Editing a nanobody against a ubiquitin-like domain

The target was a ubiquitin-like domain-containing protein from Myrtoideae.

Target sequence: MAAPITSIGTERIDVRVRGQDDRILYFKINRTARLSRLFNIYCERRQLDVQTVQFLYEGNRITGNQTPQALGLEDGAELCAFVHQTGGGRQQHGHPISR

Starting nanobody, numbered sequentially along the chain: QVQLVESGGGLVQAGGSLRLSCAASGRTSSINVMGWFRQAQGKEREFVATIDLDDDKPYYTNSVKGRFTISRDDATNTVYLQMNSLKPEDTAIYYCAAGSEYVYEGDRATIITDYWGQGTQVTVSS

This is the structural model for those sequences.
Amino acid sequence: MAAPITSIGTERIDVRVRGQDDRILYFKINRTARLSRLFNIYCERRQLDVQTVQFLYEGNRITGNQTPQALGLEDGAELCAFVHQTGGGRQQHGHPISR
Amino acid sequence: QVQLVESGGGLVQAGGSLRLSCAASGRTSSINVMGWFRQAQGKEREFVATIDLDDDKPYYTNSVKGRFTISRDDATNTVYLQMNSLKPEDTAIYYCAAGSEYVYEGDRATIITDYWGQGTQVTVSS
């Protein structure tokens, strides 16, 4: 009976980040890694200030304290990076749903 | 903890070949990618080659493509770098690197390195 379940020995997934220029940076990362690590690497490789970049998954803003596991990302998930430097004030995120 | 021990460095004439080895020991279950970086005197350490240990996919920096081959022996937790057609500009200390995560774009890959070896010198004389 016992379904084997979390085959979570599954530590790594492929995550891709698409920029506004349609260039894609690929990451093989642990499901438990905080996304801030990915965000920092992305911005370093694209010579962007991480504080000016918003990252989205399926249209929802995500933050660096979240993990692939907490967001339910599956292998091959695509994130979008959006540079938001113009205009007044930052766009309000609302009350993000953690968990 | 993981220890990485490189071997196989040495002095070789231009056009020659060397094979570097990197043996991993300790808690190797946390290692999913291994590779080689090199540092020439007065320069920053640079990526050379990486292999994903789950699917054996290799990555190479452009200057070594066609001349270097990375491979592994999963029975012994050892990664090899076969270096053919060596040039004086390949002279450097070669470091084994290991971790679980990496980033790539096209053919270029960078290990998010958790462990480094102590390095082995490769010298290519003209």
């Amino acid at each position: 009976m016992a379904a084997p379940i979390t085959s979570i020995g599954t530590e790594r997934i492929d995550v891709r980040v698409r920029g506004q220029d349609d260039r894609i940076l690929y990451f093989k990362i642990n499901r438990t890694a905080r996304l801030s690590r990915l965000f920092n690497i992305y911005c370093e490789r694209r010579q962007l200030d991480v504080q000016t970049v918003q990252f989205l998954y399926e249209g929802n803003r995500i933050t660096g304290n979240q993990t692939p596991q907490a967001l339910g990302l599956e292998d091959g998930a695509e994130l979008c990076a959006f540079v938001h430097q113009t205009g007044g004030g930052r766009q309000q995120h609302g009350h993000p749903i953690s968990r | 903890q993981v220890q990485l021990v490189e071997s196989g460095g040495g002095l070789v004439q231009a056009g020659g070949s060397l094979r570097l080895s990197c043996a991993a020991s300790g808690r190797t279950s946390s290692i999913n990618v291994m590779g080689w970086f090199r540092q020439a005197q007065g320069k920053e350490r640079e990526f050379v080659a990486t292999i994903d240990l789950d699917d054996d996919k290799p990555y190479y920096t452009n200057s070594v493509k066609g001349r270097f081959t990375i491979s592994r022996d999963d029975a012994t937790n050892t990664v090899y770098l076969q270096m053919n057609s060596l040039k004086p500009e390949d002279t450097a200390i070669y470091y084994c690197a290991a971790g679980s995560e990496y980033v790539y774009e096209g053919d270029r890959a960078t290990i998010i390195t958790d462990y480094w070896g102590q390095g082995t010198q490769v010298t290519v004389s003209s």

All structures and binding effects here were computed, not measured, and may be mistaken.

The first mutant, Ser100→Leu + Tyr102→Thr in the nanobody's CDR3 loop, sharply lowered predicted affinity. Ser100 had hydrogen-bonded to target Arg12 and Asn30, while Tyr102 lay against target Lys28 and paired with its backbone. Leucine lacks serine's hydroxyl, and threonine offers much less surface than tyrosine. Either loss could have mattered, but the complex was too uncertain to show new contacts.

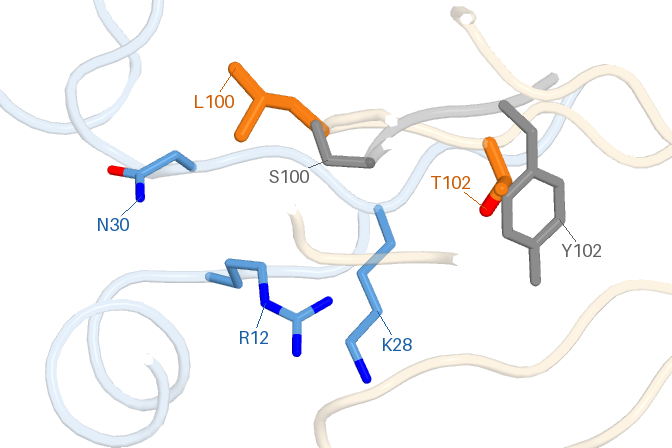
Ser100→Leu + Tyr102→Thr near target Arg12, Lys28 and Asn30, with old side chains gray, new ones orange and target residues blue. In every panel, a dashed line is a polar contact in that particular model; the discussion ignores those that don't recur across predictions.

Thr113→Asp, also in CDR3, was predicted to weaken binding greatly. The threonine had no steady contact, whereas the aspartate formed a salt bridge with Arg37 on the target's helix. Elsewhere, nanobody Asp55 gained a bridge to target Lys28, but Ser100 lost its hydrogen bonds and Glu101 its packing against target Asn30. The new charge pairs may have come at the expense of the loop's fit.

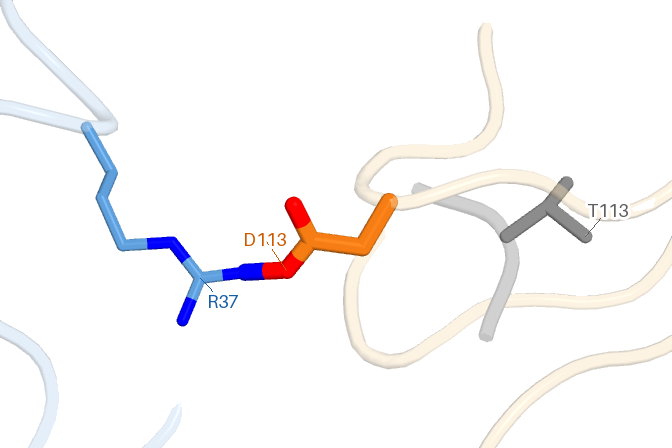
Thr113→Asp beside target Arg37.

With Asp54→Glu + Tyr102→Lys, predicted affinity fell. In CDR2, Glu54 kept the salt bridge to target Arg12, and Lys102 preserved both the backbone pairing and the packing with target Lys28. Nanobody Asp52, however, lost its bridge to that lysine. A new positive charge beside Lys28 may have been unwelcome, though the longer acid at 54 could also have contributed.

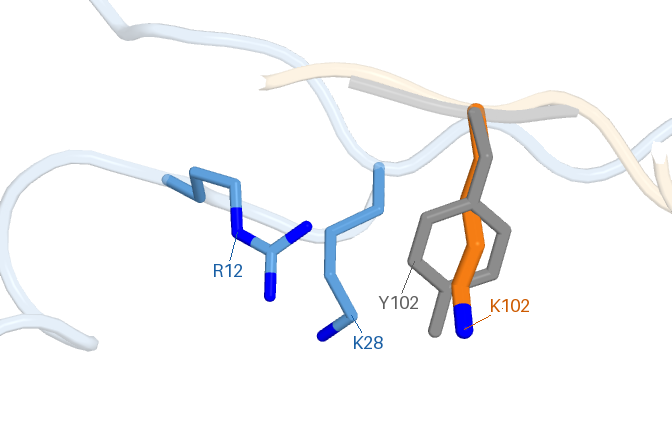
Tyr102→Lys with target Arg12 and Lys28.

Asn32→Trp + Asp55→Glu + Ser100→Glu + Glu101→Tyr brought a large drop in predicted affinity. In CDR1, Trp32 reached beyond target Arg12 to Lys28 and Ile29, and in CDR2, Glu55 bridged to Lys28. Tyr101 spread over target Ala33, Leu38 and Ile41 but gave up the salt bridge to Arg37, while Glu100 lost serine's hydrogen bonds. The nanobody shifted and its Asp52 parted from target Arg12, suggesting that the added bulk displaced useful polar contacts.

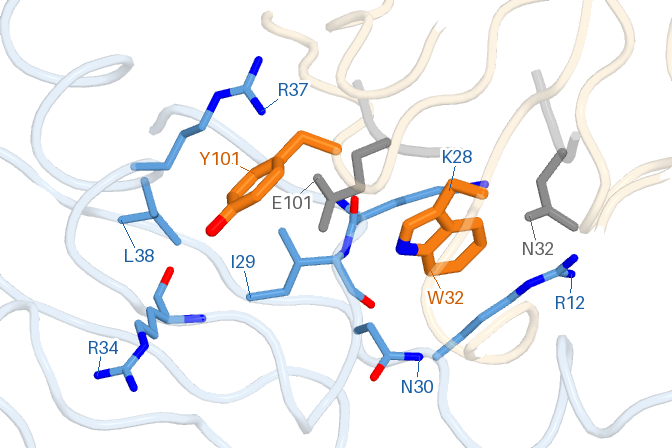
Glu101→Tyr and Asn32→Trp among target Arg12, Lys28, Ile29, Asn30, Arg37 and Leu38.

Asn32→Asp was predicted to strengthen binding. Both side chains rested against Arg12 on a target strand, and no new salt bridge appeared. Aspartate is nearly the same shape as asparagine, so it probably added electrostatic attraction to the arginine without disturbing the fit. This mutant became the best design so far and the base for the next edits.

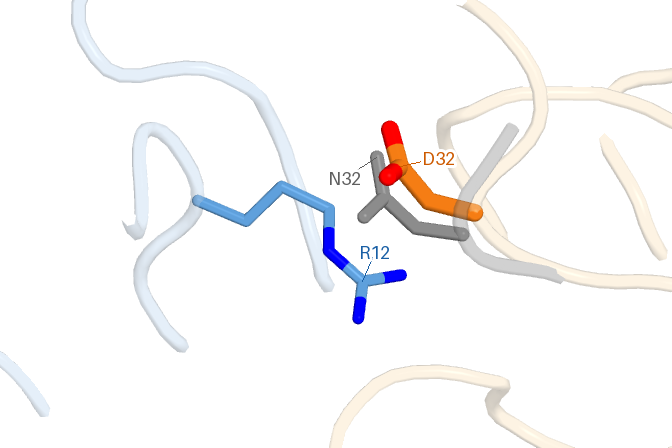
Asn32→Asp next to target Arg12.

Predicted affinity fell steeply with Thr110→Pro. In the best design so far, this CDR3 threonine hydrogen-bonded to Arg45 on the target's helix. Proline has no hydroxyl and restricts the backbone, so it may have both removed the bond and bent the loop. The mutant could not be placed reliably on the target.

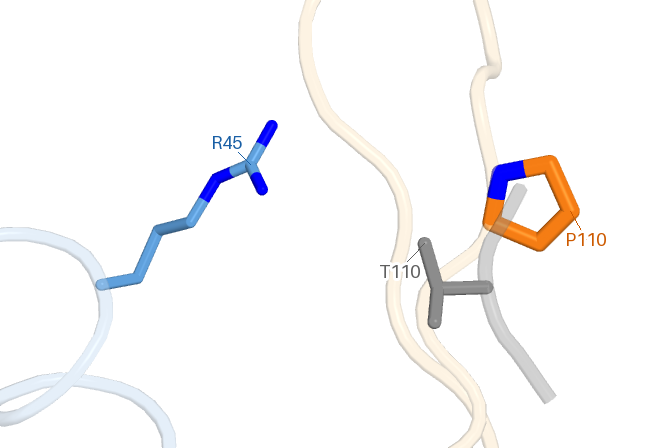
Thr110→Pro near target Arg45.

Asp54→Val + Tyr102→Phe was predicted to weaken binding severely. Val54 touched target Gly9 and Arg12 but could not replace the aspartate's salt bridge. Phe102 retained tyrosine's contacts with target Lys28, yet nanobody Ser100 lost its hydrogen bonds, as did Tyr104 with target Asp14. Removing the charge beside Arg12 was a plausible cause, although the missing tyrosine hydroxyl was not tested separately.

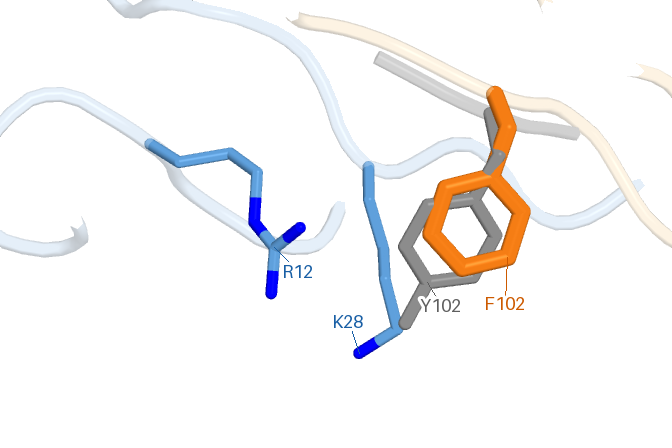
Tyr102→Phe with target Arg12 and Lys28.

For Ser100→Gly + Glu105→Asp, predicted affinity dropped a long way. Glycine gave up serine's hydrogen bonds and only grazed the target. The shorter acid at CDR3 position 105 still lay against target Leu25, but it bridged to Arg45 in place of Arg23 and Arg46. Nanobody Tyr104 also lost its bond to target Asp14. Keeping the charge while shortening both side chains apparently did not preserve the fit.

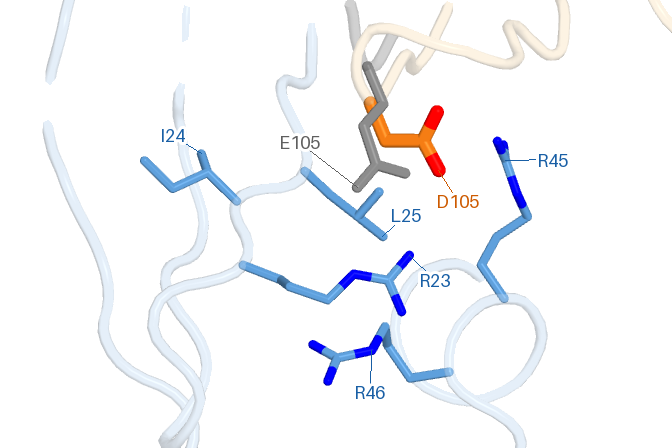
Glu105→Asp among target Arg23, Leu25, Arg45 and Arg46.

Asp32→Thr + Tyr102→Ser also cut predicted affinity heavily. Thr32 still touched target Arg12, but without the negative charge. Ser102 kept the backbone pairing with target Lys28 and lost the packing that the ring had supplied. Nanobody Ser100 and Glu101 both lost hydrogen bonds, hinting that backbone pairing alone did not hold this stretch in place.

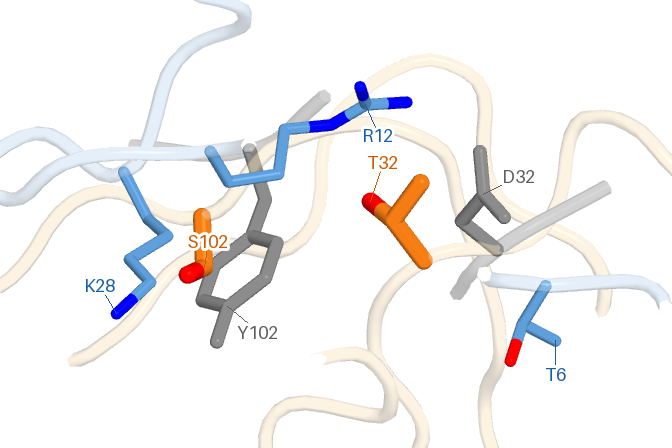
Tyr102→Ser + Asp32→Thr near target Thr6, Arg12 and Lys28.

Ile112→Phe was predicted to make binding much weaker. This CDR3 isoleucine had rested on Ile41 of the target's helix, and phenylalanine reached target Phe27 and Arg37 as well. The wider contact did not explain the loss. Perhaps the rigid ring suited the space between helix and strand less well than a compact, branched side chain.

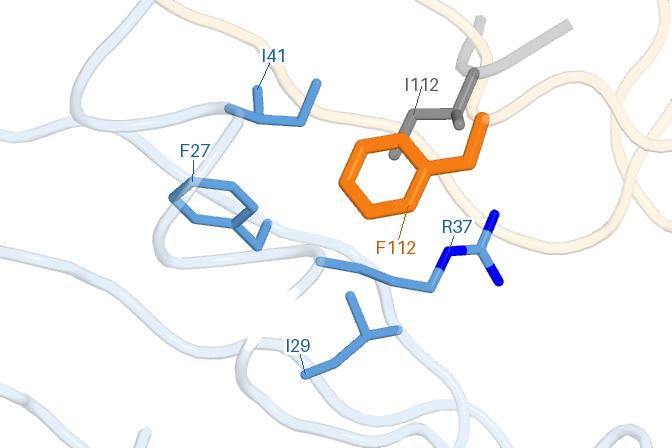
Ile112→Phe against target Phe27, Ile29, Arg37 and Ile41.

Predicted affinity rose with Tyr104→Arg + Arg108→Met, both in CDR3. Arg104 lost tyrosine's hydrogen bond to target Asp14 but kept the backbone pairing and packing with target Tyr26. Met108 made no steady contact, and it removed a positive charge that had sat close to target Arg45. Nanobody Asp114 also gained a salt bridge to target Arg37. Less repulsion may have helped, but neither edit was isolated. Both were carried forward, alongside Asp32.

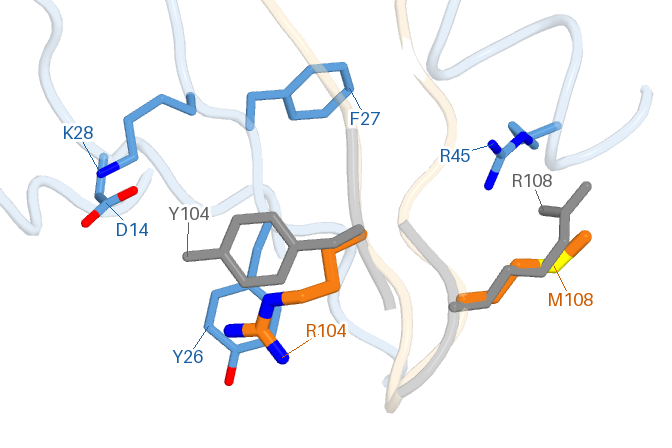
Tyr104→Arg + Arg108→Met with target Asp14, Tyr26, Lys28 and Arg45.

Asp32→Phe + Ser100→Thr + Tyr102→Asn + Glu105→Asp sent predicted affinity far down. Phe32 spread across target Arg12, Lys28 and Ile29, Thr100 bonded to target Arg37 instead of Arg12 and Asn30, and Asn102 kept only the backbone pairing. The nanobody shifted, and its Asp52 lost target Arg12. Asp105 retained glutamate's contacts with target Leu25 and Arg46, so the trouble more likely lay around the other edits.

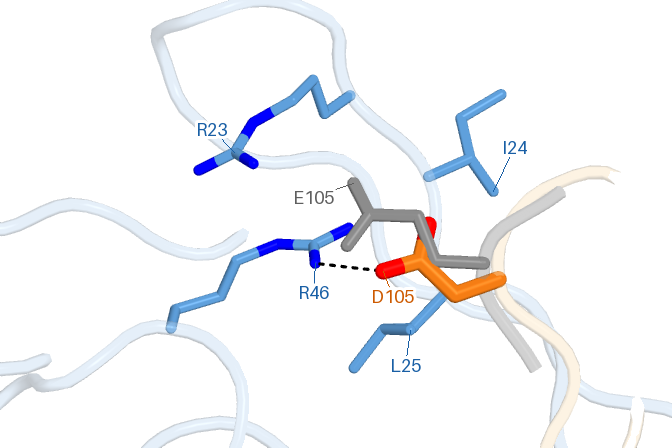
Glu105→Asp beside target Arg23, Leu25 and Arg46.

Asp54→Gly + Asp56→Gly + Asp107→Gly + Met108→Arg was predicted to weaken binding. Only Asp54 had a steady contact to lose, its salt bridge to target Arg12, and none of the new residues made one. Every edit also left the nanobody more positive, which probably suited this arginine-rich surface poorly, and the glycines may have loosened CDR2 and CDR3.

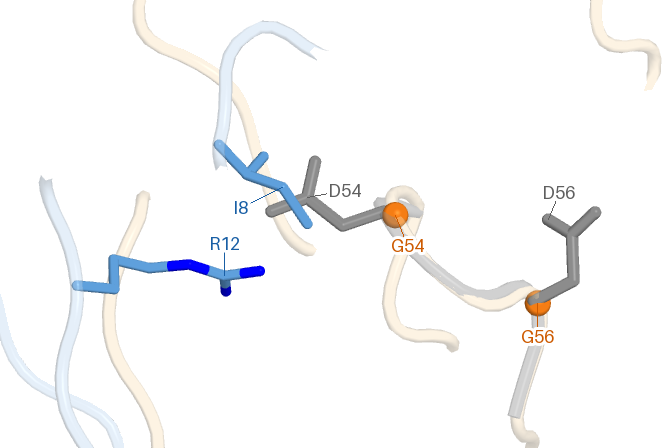
Asp54→Gly and Asp56→Gly near target Ile8 and Arg12.

A large fall in predicted affinity followed Val103→Asp + Ile112→Tyr. Val103 in CDR3 had nestled against target Leu25, Phe27 and Ile41, with Ile112 also touching Ile41. No dependable arrangement emerged for the mutant. Burying a charge in this hydrophobic patch would be costly, and tyrosine may have shared phenylalanine's difficulty at 112.

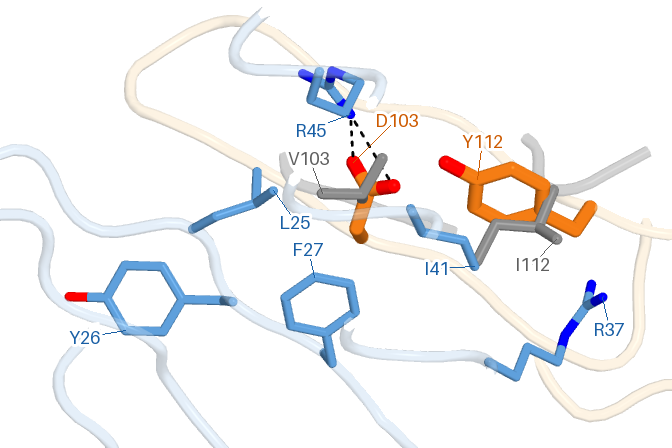
Val103→Asp + Ile112→Tyr near target Leu25, Phe27, Arg37, Ile41 and Arg45.

Glu101→Trp + Tyr102→Trp was predicted to weaken binding considerably. Like the earlier tyrosine, Trp101 reached target Ala33, Leu38 and Ile41 while forfeiting the salt bridge to Arg37. Trp102 kept the contacts with target Lys28, but nanobody Thr110 lost its bond to target Arg45. Extra hydrophobic surface again seemed a poor trade for the acid at 101, though neither aromatic had been tried alone.

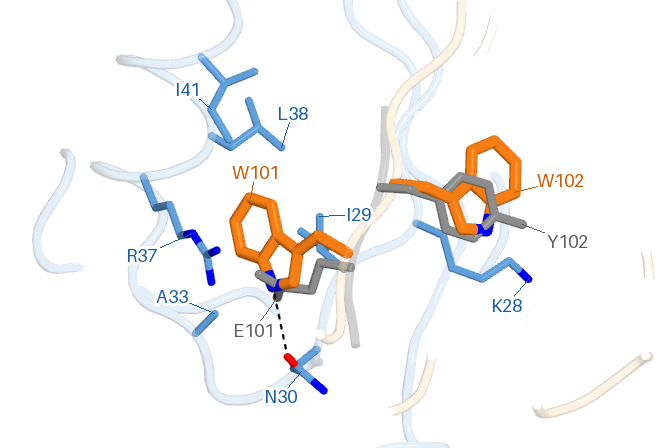
Glu101→Trp + Tyr102→Trp among target Lys28, Asn30, Ala33, Arg37, Leu38 and Ile41.

With Asp54→Arg + Tyr102→Ile, predicted affinity plunged. Arg54 replaced the salt bridge to target Arg12 with a like charge that only brushed it. Ile102 paired with the backbone of target Lys28 but no longer packed against that residue, and nanobody Thr110 again lost target Arg45. Repulsion and poorer packing could both have contributed.

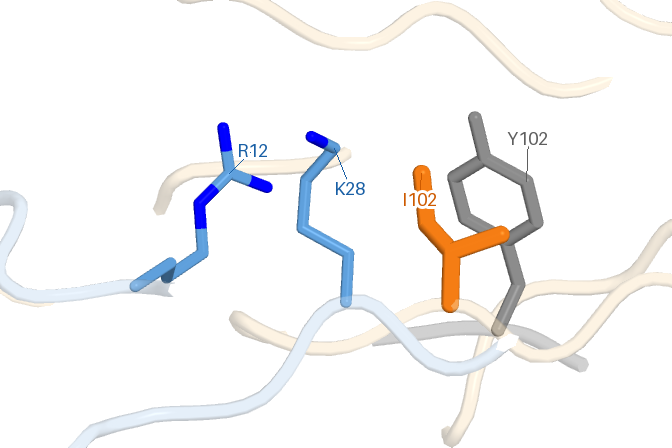
Tyr102→Ile with target Arg12 and Lys28.

Asp52→Asn + Val103→Ser lowered predicted affinity drastically. The CDR2 edit removed the charge that bridged to target Arg12, and the CDR3 edit put a small polar group where valine had met target Leu25, Phe27 and Ile41. Either contact may have been an anchor, but the modelled complex was too doubtful to tell them apart.

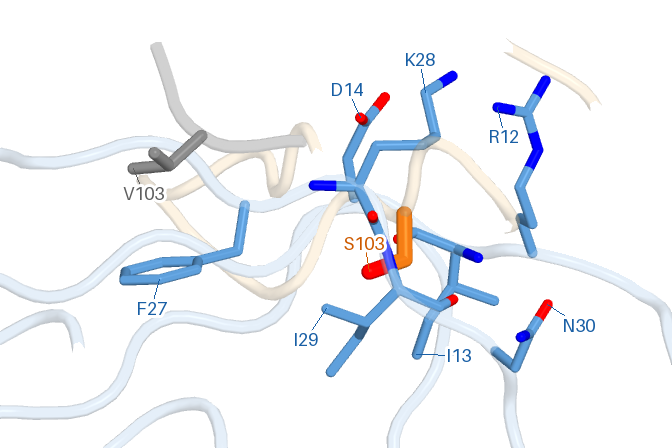
Val103→Ser, overlaid on the earlier design's pose, with target Arg12, Phe27, Lys28 and Asn30.

Pro58→Arg + Met108→Arg + Ala109→Val + Asp114→Pro was predicted to strengthen binding. Positions 58 in CDR2 and 109 in CDR3 had no steady contact before or after. Pro114 gave up the salt bridge to target Arg37, and Arg108 returned a like charge to the vicinity of target Arg45, while nanobody Asp55 gained a bridge to target Lys28. These contacts did not explain the gain well, and a change in loop shape or stiffness was one possibility. All four edits were kept.

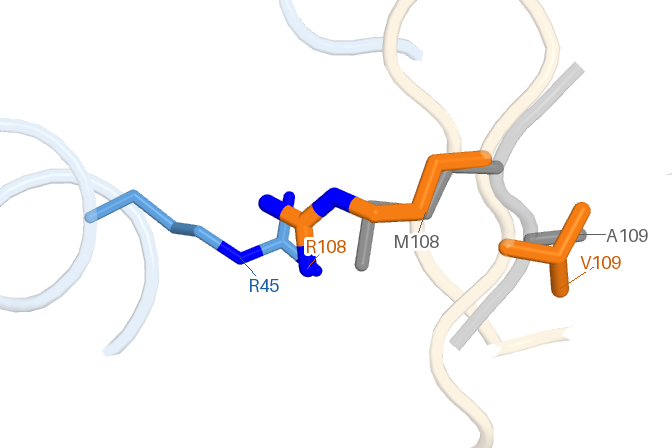
Met108→Arg and Ala109→Val near target Arg45.

Thr110→Ser left predicted affinity about the same. Serine preserved the hydrogen bond to target Arg45, suggesting that threonine's methyl group mattered little. Set beside the proline result, this pointed to a need for a hydroxyl, an unconstrained backbone or both. The best design so far kept its threonine.

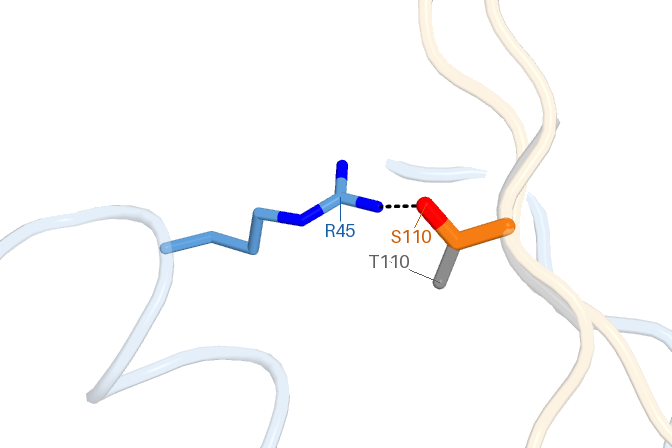
Thr110→Ser beside target Arg45.

The best design overall carried Asn32→Asp + Pro58→Arg + Tyr104→Arg + Ala109→Val + Asp114→Pro, with position 108 back at its original arginine. Its predicted affinity was far above the starting nanobody's, and its interface was modelled with confidence.

Final sequence: QVQLVESGGGLVQAGGSLRLSCAASGRTSSIDVMGWFRQAQGKEREFVATIDLDDDKRYYTNSVKGRFTISRDDATNTVYLQMNSLKPEDTAIYYCAAGSEYVREGDRVTIITPYWGQGTQVTVSS

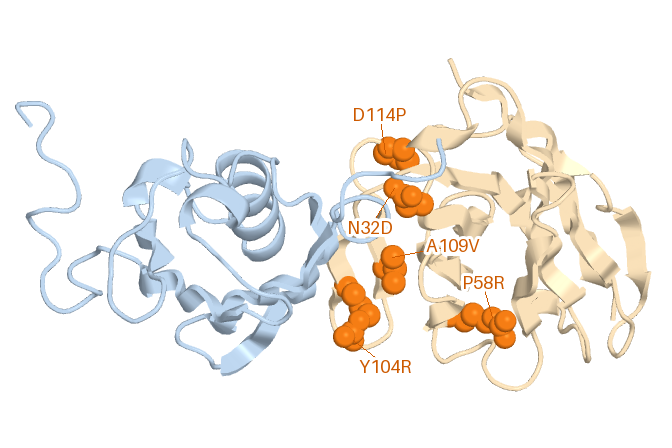
The whole final complex, with the target pale blue, the nanobody pale orange and side chains that differ from the start as orange spheres.

The predictions favored a binder that met this positively charged target with well-placed acids. Nanobody Asp32, Asp52, Asp54 and Asp55 gathered around target Arg12 and Lys28, while Glu101 and Glu105 reached target Arg37 and Arg46. Only Asp32 was shown to help as a lone edit. An acid at 113 lowered predicted affinity despite forming a salt bridge, so placement seemed to count as much as charge.

Between these charged contacts, the favored CDR3 ran along a target strand, pairing its backbone at 102 and 104 with target Lys28 and Tyr26. Arginine served at 104, while every mutant that replaced Tyr102 or Ser100 fared worse, always in company with other edits. The preferred design had compact hydrophobic side chains, Val103 and Ile112, on the target's Leu25, Phe27 and Ile41 patch, and a small hydroxyl at 110 for target Arg45. Position 108 showed no consistent preference.

The predictions argued against large aromatics at nanobody positions 32, 101 and 112, polar residues at 103, proline at 110, and stripping the acids that faced target Arg12. Several of those mutants touched more of the target and were still predicted to bind more weakly.